# Mutating a nanobody against the thioesterase THEM4

The target is acyl-coenzyme A thioesterase THEM4 from Candidatus Cloacimonadota, or possibly one domain of it. The binder is a 118-residue nanobody.

Target sequence: MENKEYQKCFVCGKENPIGLKVDFSLDDSGNATAKLMIASDYEGYPGVVHGGIISTLLDEAMAKAVFALGKAAFTANMSLKYRRQLSSNTPVTLEGRITTDRGRFIKTAATIFDDDGIYAEAEALFVLPRK

Starting nanobody: EVQLVESGGGLVQPGGSLRLSCTASGMISKKYAMGWYRQAPGNQRELAATIFRSGRTIYADSVKGRFTISRDKNTVYLQMNSLKPEDTAVYYCHLVEYYSANDANNYWGQGTQVTVSS

Modelled complex:
Amino acid sequence: MENKEYQKCFVCGKENPIGLKVDFSLDDSGNATAKLMIASDYEGYPGVVHGGIISTLLDEAMAKAVFALGKAAFTANMSLKYRRQLSSNTPVTLEGRITTDRGRFIKTAATIFDDDGIYAEAEALFVLPRK
Amino acid sequence: EVQLVESGGGLVQPGGSLRLSCTASGMISKKYAMGWYRQAPGNQRELAATIFRSGRTIYADSVKGRFTISRDKNTVYLQMNSLKPEDTAVYYCHLVEYYSANDANNYWGQGTQVTVSS
């Protein structure tokens, strides 16, 4: 039985009424990618997307990249670097990838960017569920 | 429906080399990855190496620098050098076929035993 998208996931779920509804695809290198704009409803300061929303997007992109190995895993830890403030309603690309596999632990990285450069980037360690 | 046929396992002394091969047949979508997982007795099955259609590779930390995965059409190879007793396991060919970022089929070979013992 293959993984099924949880329909109330805050980031990608189609049935979550307050969800971000991000549509990810996998490329030929196993990278998870999405194009999106983040509505002003998700601002932290006027005109600026909340850093917590950015962190949620990066986390999900990395989780989708783990799926490229046919697995699902939970985030064990994550570190972020915020590079530029992201204005609401700005078209961006979100990308996640696996960097290293350590058995039950998988190292990942993600970025959110546009043609002008990177807004934020993250690294994370994912853990496979026992049994 | 995809079928995987593996070969190349065996018994080898520490420091030796083996080459595994796996050929995929059947109808495969354009989006897939192939590789090897391994399972030692009493352990969970773990990734050894994966190669994507683009040629990008991912290796387990425990095999980096010693194992090399490559692909020629529908056949993938795992060159295993500097083998250690810890590499002893059943090696399973694996293919993941994607329908979307959230839906995929996993296919497994029957496994080939690799034993590294002096």
């Amino acid at each position: 039985m293959e993984n099924k998208e949880y329909q109330k996931c805050f980031v990608c779920g189609k049935e979550n009424p307050i969800g971000l509804k991000v549509d990810f695809s996998l490329d030929d290198s196993g990278n998870a990618t999405a194009k999106l704009m983040i509505a002003s409803d998700y601002e932290g300061y006027p005109g600026v997307v909340h850093g917590g929303i950015i962190s949620t997007l990066l986390d999900e992109a990395m989780a989708k990249a783990v799926f490229a190995l046919g697995k699902a895993a939970f985030t064990a830890n994550m570190s972020l670097k915020y590079r530029r403030q992201l204005s609401s309603n700005t078209p961006v690309t979100l990308e996640g990838r696996i960097t290293t596999d350590r058995g039950r632990f998988i190292k990942t990285a993600a970025t959110i960017f546009d043609d002008d450069g990177i807004y934020a980037e993250a690294e994370a360690l994912f853990v496979l569920p026992r049994k | 429906e995809v079928q995987l046929v593996e070969s190349g396992g065996g018994l080898v002394q520490p420091g030796g080399s083996l080459r595994l091969s796996c050929t995929a047949s059947g109808m495969i979508s354009k989006k897939y990855a192939m590789g090897w997982y391994r399972q030692a007795p009493g352990n969970q099955r773990e990734l050894a190496a994966t190669i994507f259609r683009s040629g990008r590779t991912i290796y387990a930390d425990s095999v980096k620098g010693r194992f090399t995965i490559s692909r020629d059409k529908n056949t993938v190879y795992l060159q295993m050098n500097s083998l250690k007793p810890e590499d002893t396991a059943v090696y399973y060919c694996h293919l993941v076929e994607y329908y979307s970022a959230n839906d995929a089929n996993n296919y497994w070979g029957q496994g080939t035993q690799v034993t590294v013992s002096s």

The target's site includes a strand and loop running from F24 to G30, a helix bearing K64, F67, A68 and L69, and a second strand and loop from R97 to R104. Numbering is sequential along each chain and does not follow an antibody scheme.

All structures and binding effects here are inferred by computation, not observed. Each mutant is compared with its parent, the best design so far.

## Y59→L

The nanobody's Y59, in CDR2, only grazes target T100 and D101. With leucine there, the predicted effect is neutral, and the parent stays. L59 still brushes D101, and two hydrogen bonds elsewhere are lost. This side chain seems too peripheral to matter much.

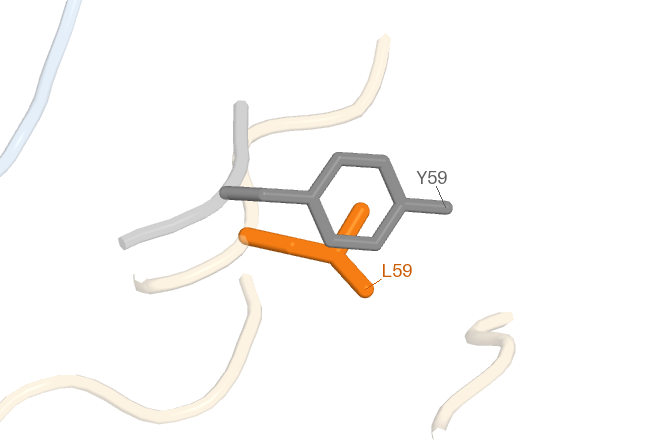
Y59→L, with the old side chain gray and the new one orange; target residues, blue in close-ups, are too distant to appear here. These views use one predicted model apiece and draw its polar contacts as dashes; the description keeps to bonds found in a majority of the models.

## S54→Y

In CDR2, S54 nestles against target D28 and S29 and hydrogen-bonds to both. The tyrosine mutant is far less likely to bind, by the model. No reliable placement emerges, but a large ring probably cannot fit where serine sits so close to the loop.

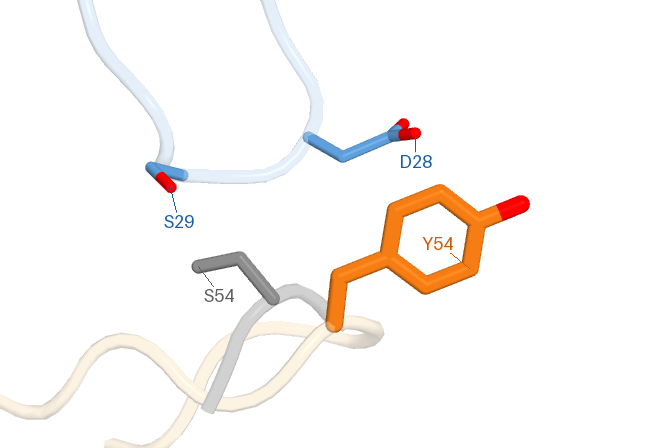
S54→Y beside target D28 and S29.

## R53→Y, S54→R and A104→E

Besides S54, this mutant changes R53, which makes a salt bridge and a backbone hydrogen bond with target D28, and CDR3's A104, which touches target F67. The combination is computed to be highly unfavorable. Its binding geometry is uncertain. Disrupted contact with D28 is a plausible cause, though no single mutation can be blamed.

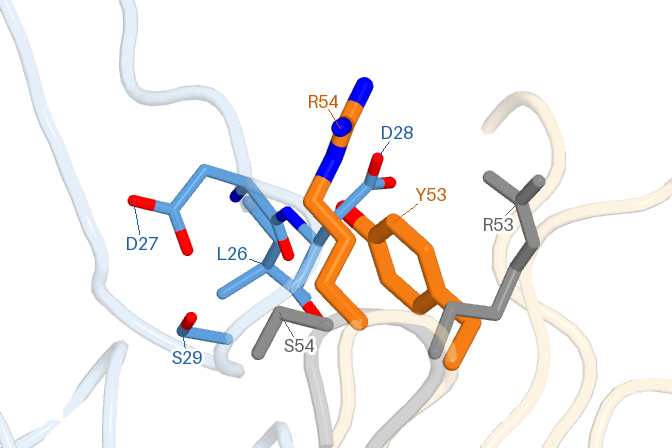
S54→R and R53→Y, overlaid on the parent's pose, with target L26, D27, D28 and S29.

## Y32→I, A104→I and N106→L

Y32 in CDR1 has no stable target contact, A104 meets target F67, and N106 skims target L69 and G70. The predicted effect of changing all three is positive, and this mutant becomes the parent.

I32 now reaches target L26, I104 lies against N3 and F67, and L106 rests on G70. Aliphatic side chains probably suit this largely nonpolar patch, although their contributions are not separated here.

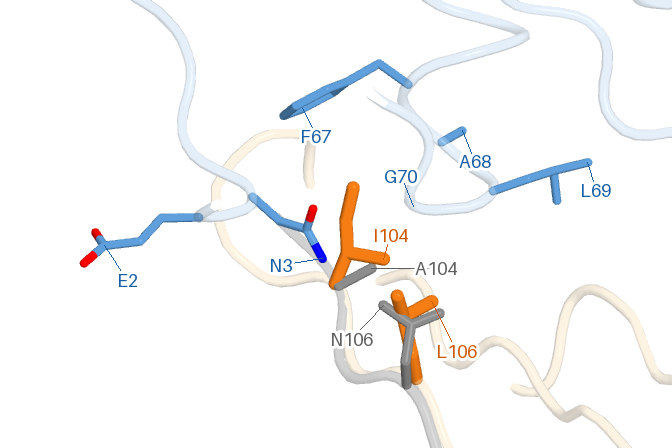
A104→I and N106→L among target N3, F67, A68, L69 and G70.

## I32→V, I104→W and L106→F

The same positions change again: I32, on target L26, shrinks, while I104 and L106, on F67 and G70, turn aromatic. The mutant is inferior by the score.

V32 keeps its contact, and both rings spread over target F67 and A68. Meanwhile, the nanobody's A101 and N102 lose touch with target E5. The added bulk may displace CDR3, so touching more residues need not help.

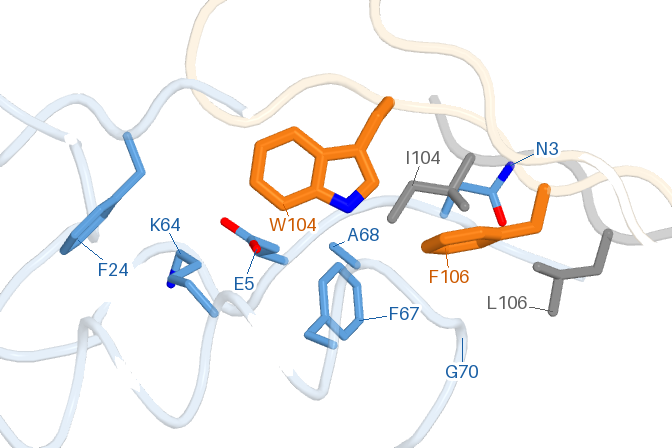
I104→W and L106→F near target N3, K64, F67, A68 and G70.

## I104→G

Glycine removes the side chain that lies against target N3 and F67. This mutant is predicted to bind more weakly. Only a faint contact with N3 remains at this position, suggesting that isoleucine's packing is useful. Glycine may also loosen the loop.

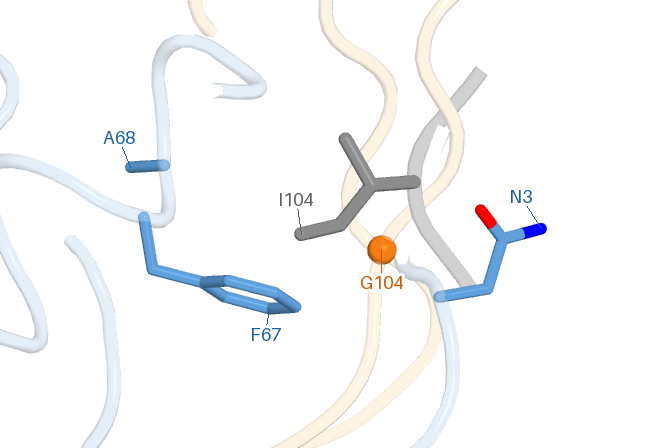
I104→G with target N3, F67 and A68.

## F52→D, S54→K and N102→D

F52 covers target S29, G30 and L69, S54 bonds to D28 and S29, and N102 hydrogen-bonds to the backbone of target E5. With all three charged, the predicted effect is strongly negative.

The model finds no dependable arrangement. Lost aromatic packing, crowding at position 54 and new acids near an acidic surface could each contribute.

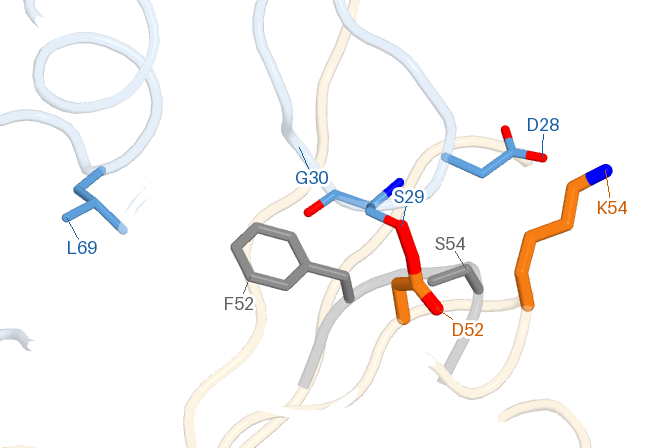
F52→D and S54→K beside target D28, S29, G30 and L69.

## L106→M

L106 sits on target G70, just past the helix. Methionine here is computed to be unfavorable. It adds a contact with target L69, but I32 leaves target L26 and CDR3 lets go of E5. Those losses may outweigh the local gain.

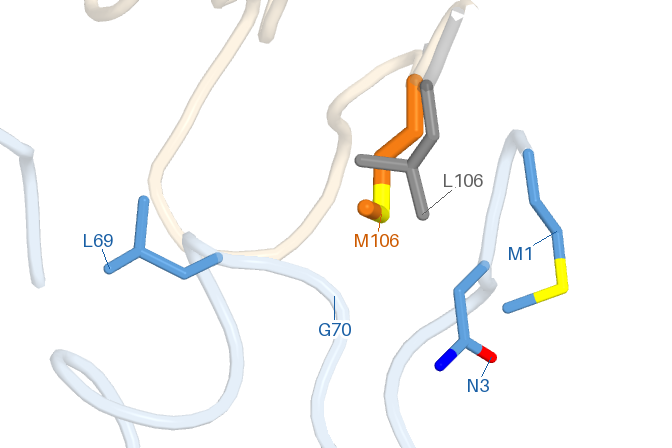
L106→M with target M1, N3, L69 and G70.

## S54→T

Threonine adds one methyl group to the serine lying against target D28 and S29. The mutant is predicted to bind far more weakly.

T54 keeps the bond to S29 and the backbone-to-backbone bond with D28, but loses serine's additional bond to the D28 backbone. Nearby R56 also stops resting on S29. The spot appears too tight even for a small branch.

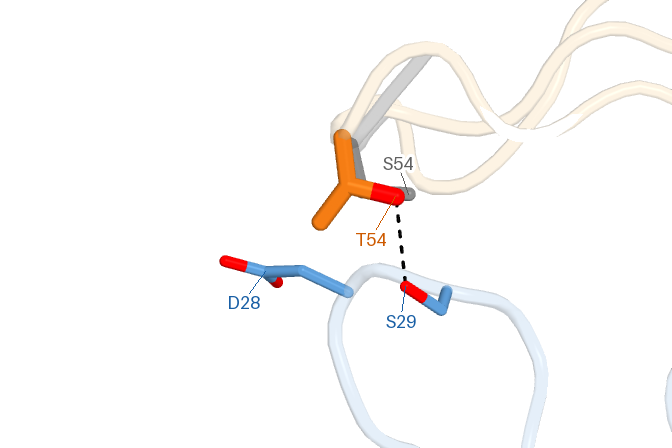
S54→T next to target D28 and S29.

## I32→Q, Y98→L and I104→L

I32 and CDR3's Y98 both contact target L26, Y98 also meets A68, and I104 touches N3 and F67. The triple mutant is less likely to bind, by the model.

Q32 and L104 gain hydrogen bonds to the backbones of target D27 and N3, respectively, but L98 hardly reaches L26. Uncovering that leucine probably costs more than the new bonds return.

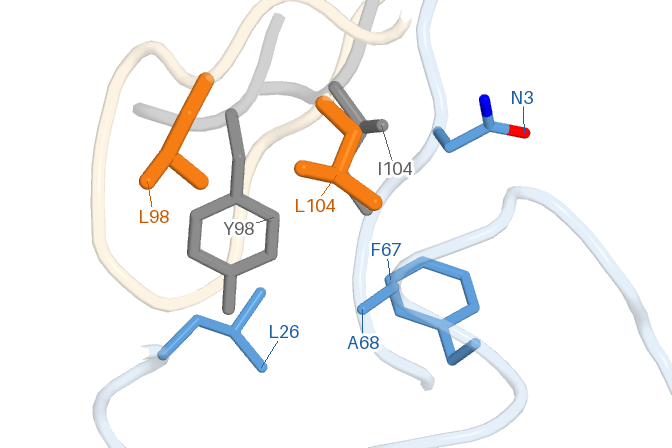
I104→L and Y98→L with target N3, L26, F67 and A68.

## I32→N, A33→L and N102→Y

In the parent, I32 leans on target L26, A33 grazes L69, and N102 bonds to the E5 backbone. This mutant is far inferior by the score.

L33 settles on target L69, while Y102 contacts C12 and K64 and bonds to the backbones of V22 and F24. N32 has no lasting partner, and F52 comes away from L69. Lost packing or crowding from L33 could be responsible, but the three effects are entangled.

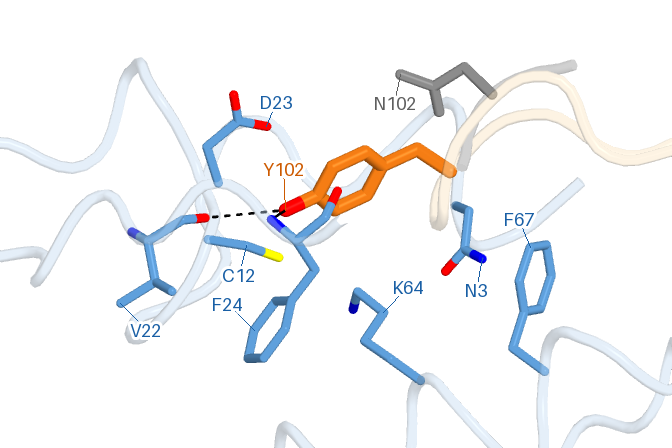
N102→Y amid target C12, V22, F24, K64 and F67.

## V96→M

V96, in CDR3, is only just within reach of target A68 and L69. The methionine mutant is predicted to bind more tightly and becomes the parent.

M96 makes firmer contact with A68, and the nanobody shifts. Its Y37 gains a hydrogen bond to target D101 and its K30 a salt bridge to D28, while its D61 loses one to R102. The longer side chain plausibly fills a gap beside the helix.

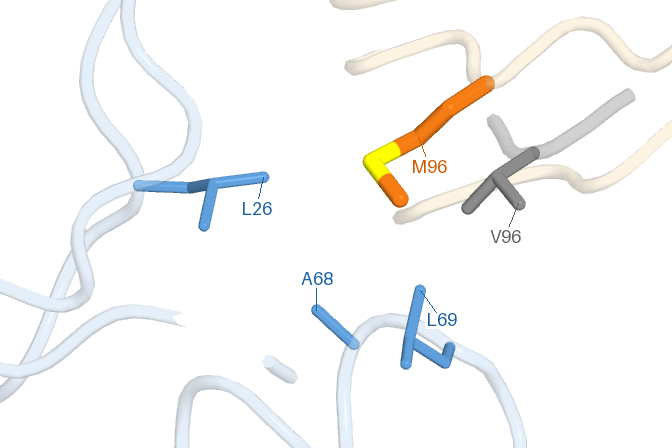
V96→M with target L26, A68 and L69.

## R53→I, I58→A and Y59→H

Within CDR2, R53 pairs with target D28, I58 touches target I98, and Y59 now has no consistent contact. Replacing them together is computed to be very unfavorable. The complex cannot be placed with confidence. Isoleucine cannot form arginine's salt bridge, which may be part of the reason.

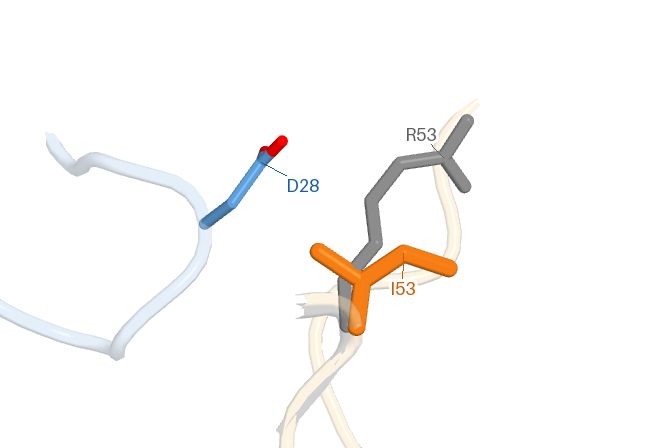
R53→I, overlaid on the parent's pose, beside target D28.

## R53→F

Here the arginine paired with target D28 changes alone. The mutant is much less likely to bind, by the model.

F53 still lies against D28 and keeps the backbone hydrogen bond, but the salt bridge is gone. The nanobody moves, and I32 loses target L26. Arginine's charge therefore seems to matter more than its bulk.

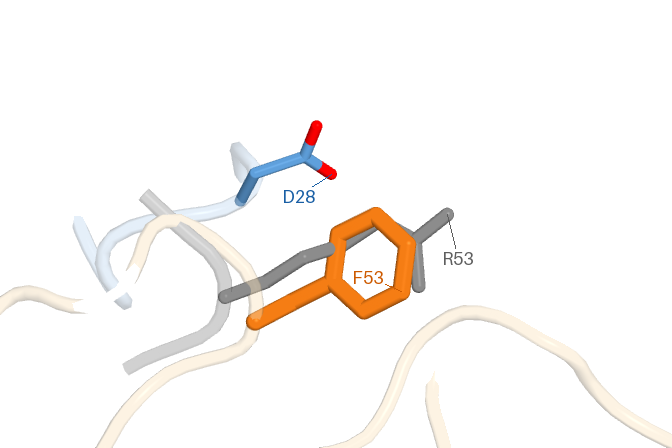
R53→F beside target D28.

## N102→Y

In the current parent, N102 merely brushes target F24. Tyrosine is computed to be favorable, and the mutation is kept.

Y102 lodges between strand and helix, touching target F24, S25, L26, A32, K64 and F67 and hydrogen-bonding to the K64 backbone. It appears to fill a mostly nonpolar pocket. The same mutation was part of a much poorer mutant with I32→N and A33→L, before M96 was present, so either its companions masked the benefit or it needs the shifted pose.

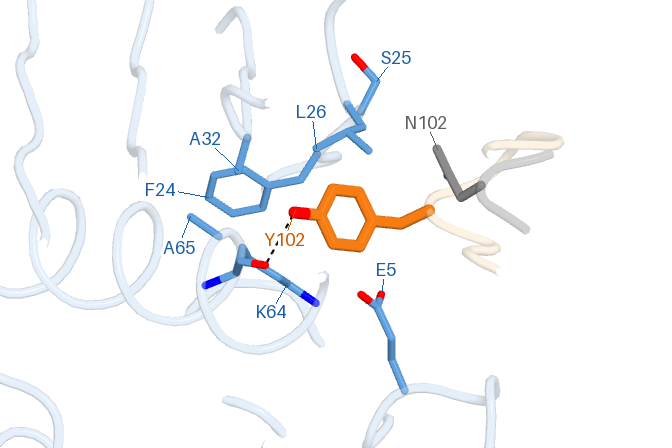
N102→Y among target F24, S25, L26, A32 and K64.

## The final design and what the target wants

The best design carries Y32→I, V96→M, N102→Y, A104→I and N106→L. It is far superior to the start by the score, and its interface is predicted with confidence.

Final nanobody: EVQLVESGGGLVQPGGSLRLSCTASGMISKKIAMGWYRQAPGNQRELAATIFRSGRTIYADSVKGRFTISRDKNTVYLQMNSLKPEDTAVYYCHLMEYYSAYDINLYWGQGTQVTVSS

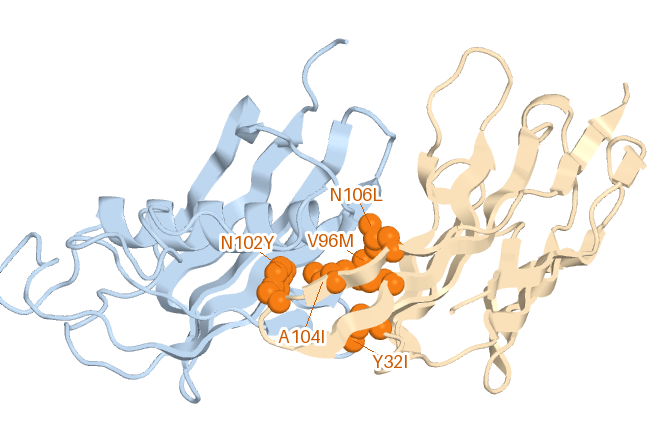
The final complex, with the target pale blue, the nanobody pale orange and side chains that differ from the start as orange spheres.

At the target's D28–G30 loop, the predictions favor keeping the original CDR2: aromatic F52, positively charged R53 and small, hydrogen-bonding S54. The evidence is clearest at positions 53 and 54, where single mutations carry large predicted costs.

Across the target's L26 and the neighboring helix, they favor medium-sized hydrophobic side chains, namely I32, M96, I104 and L106, together with tyrosines at 98 and 102. Framework residues Y37, Q44, E46 and L47 meet target D101–R104, though their preferences are untested.

The predictions argue against enlarging S54, removing the charge of R53 or stripping I104 to glycine. Less directly, the combined mutants disfavor polar residues at 32 and a pair of aromatic rings at 104 and 106. Extra contacts alone do not ensure a predicted gain, so check what each mutation costs elsewhere in the interface.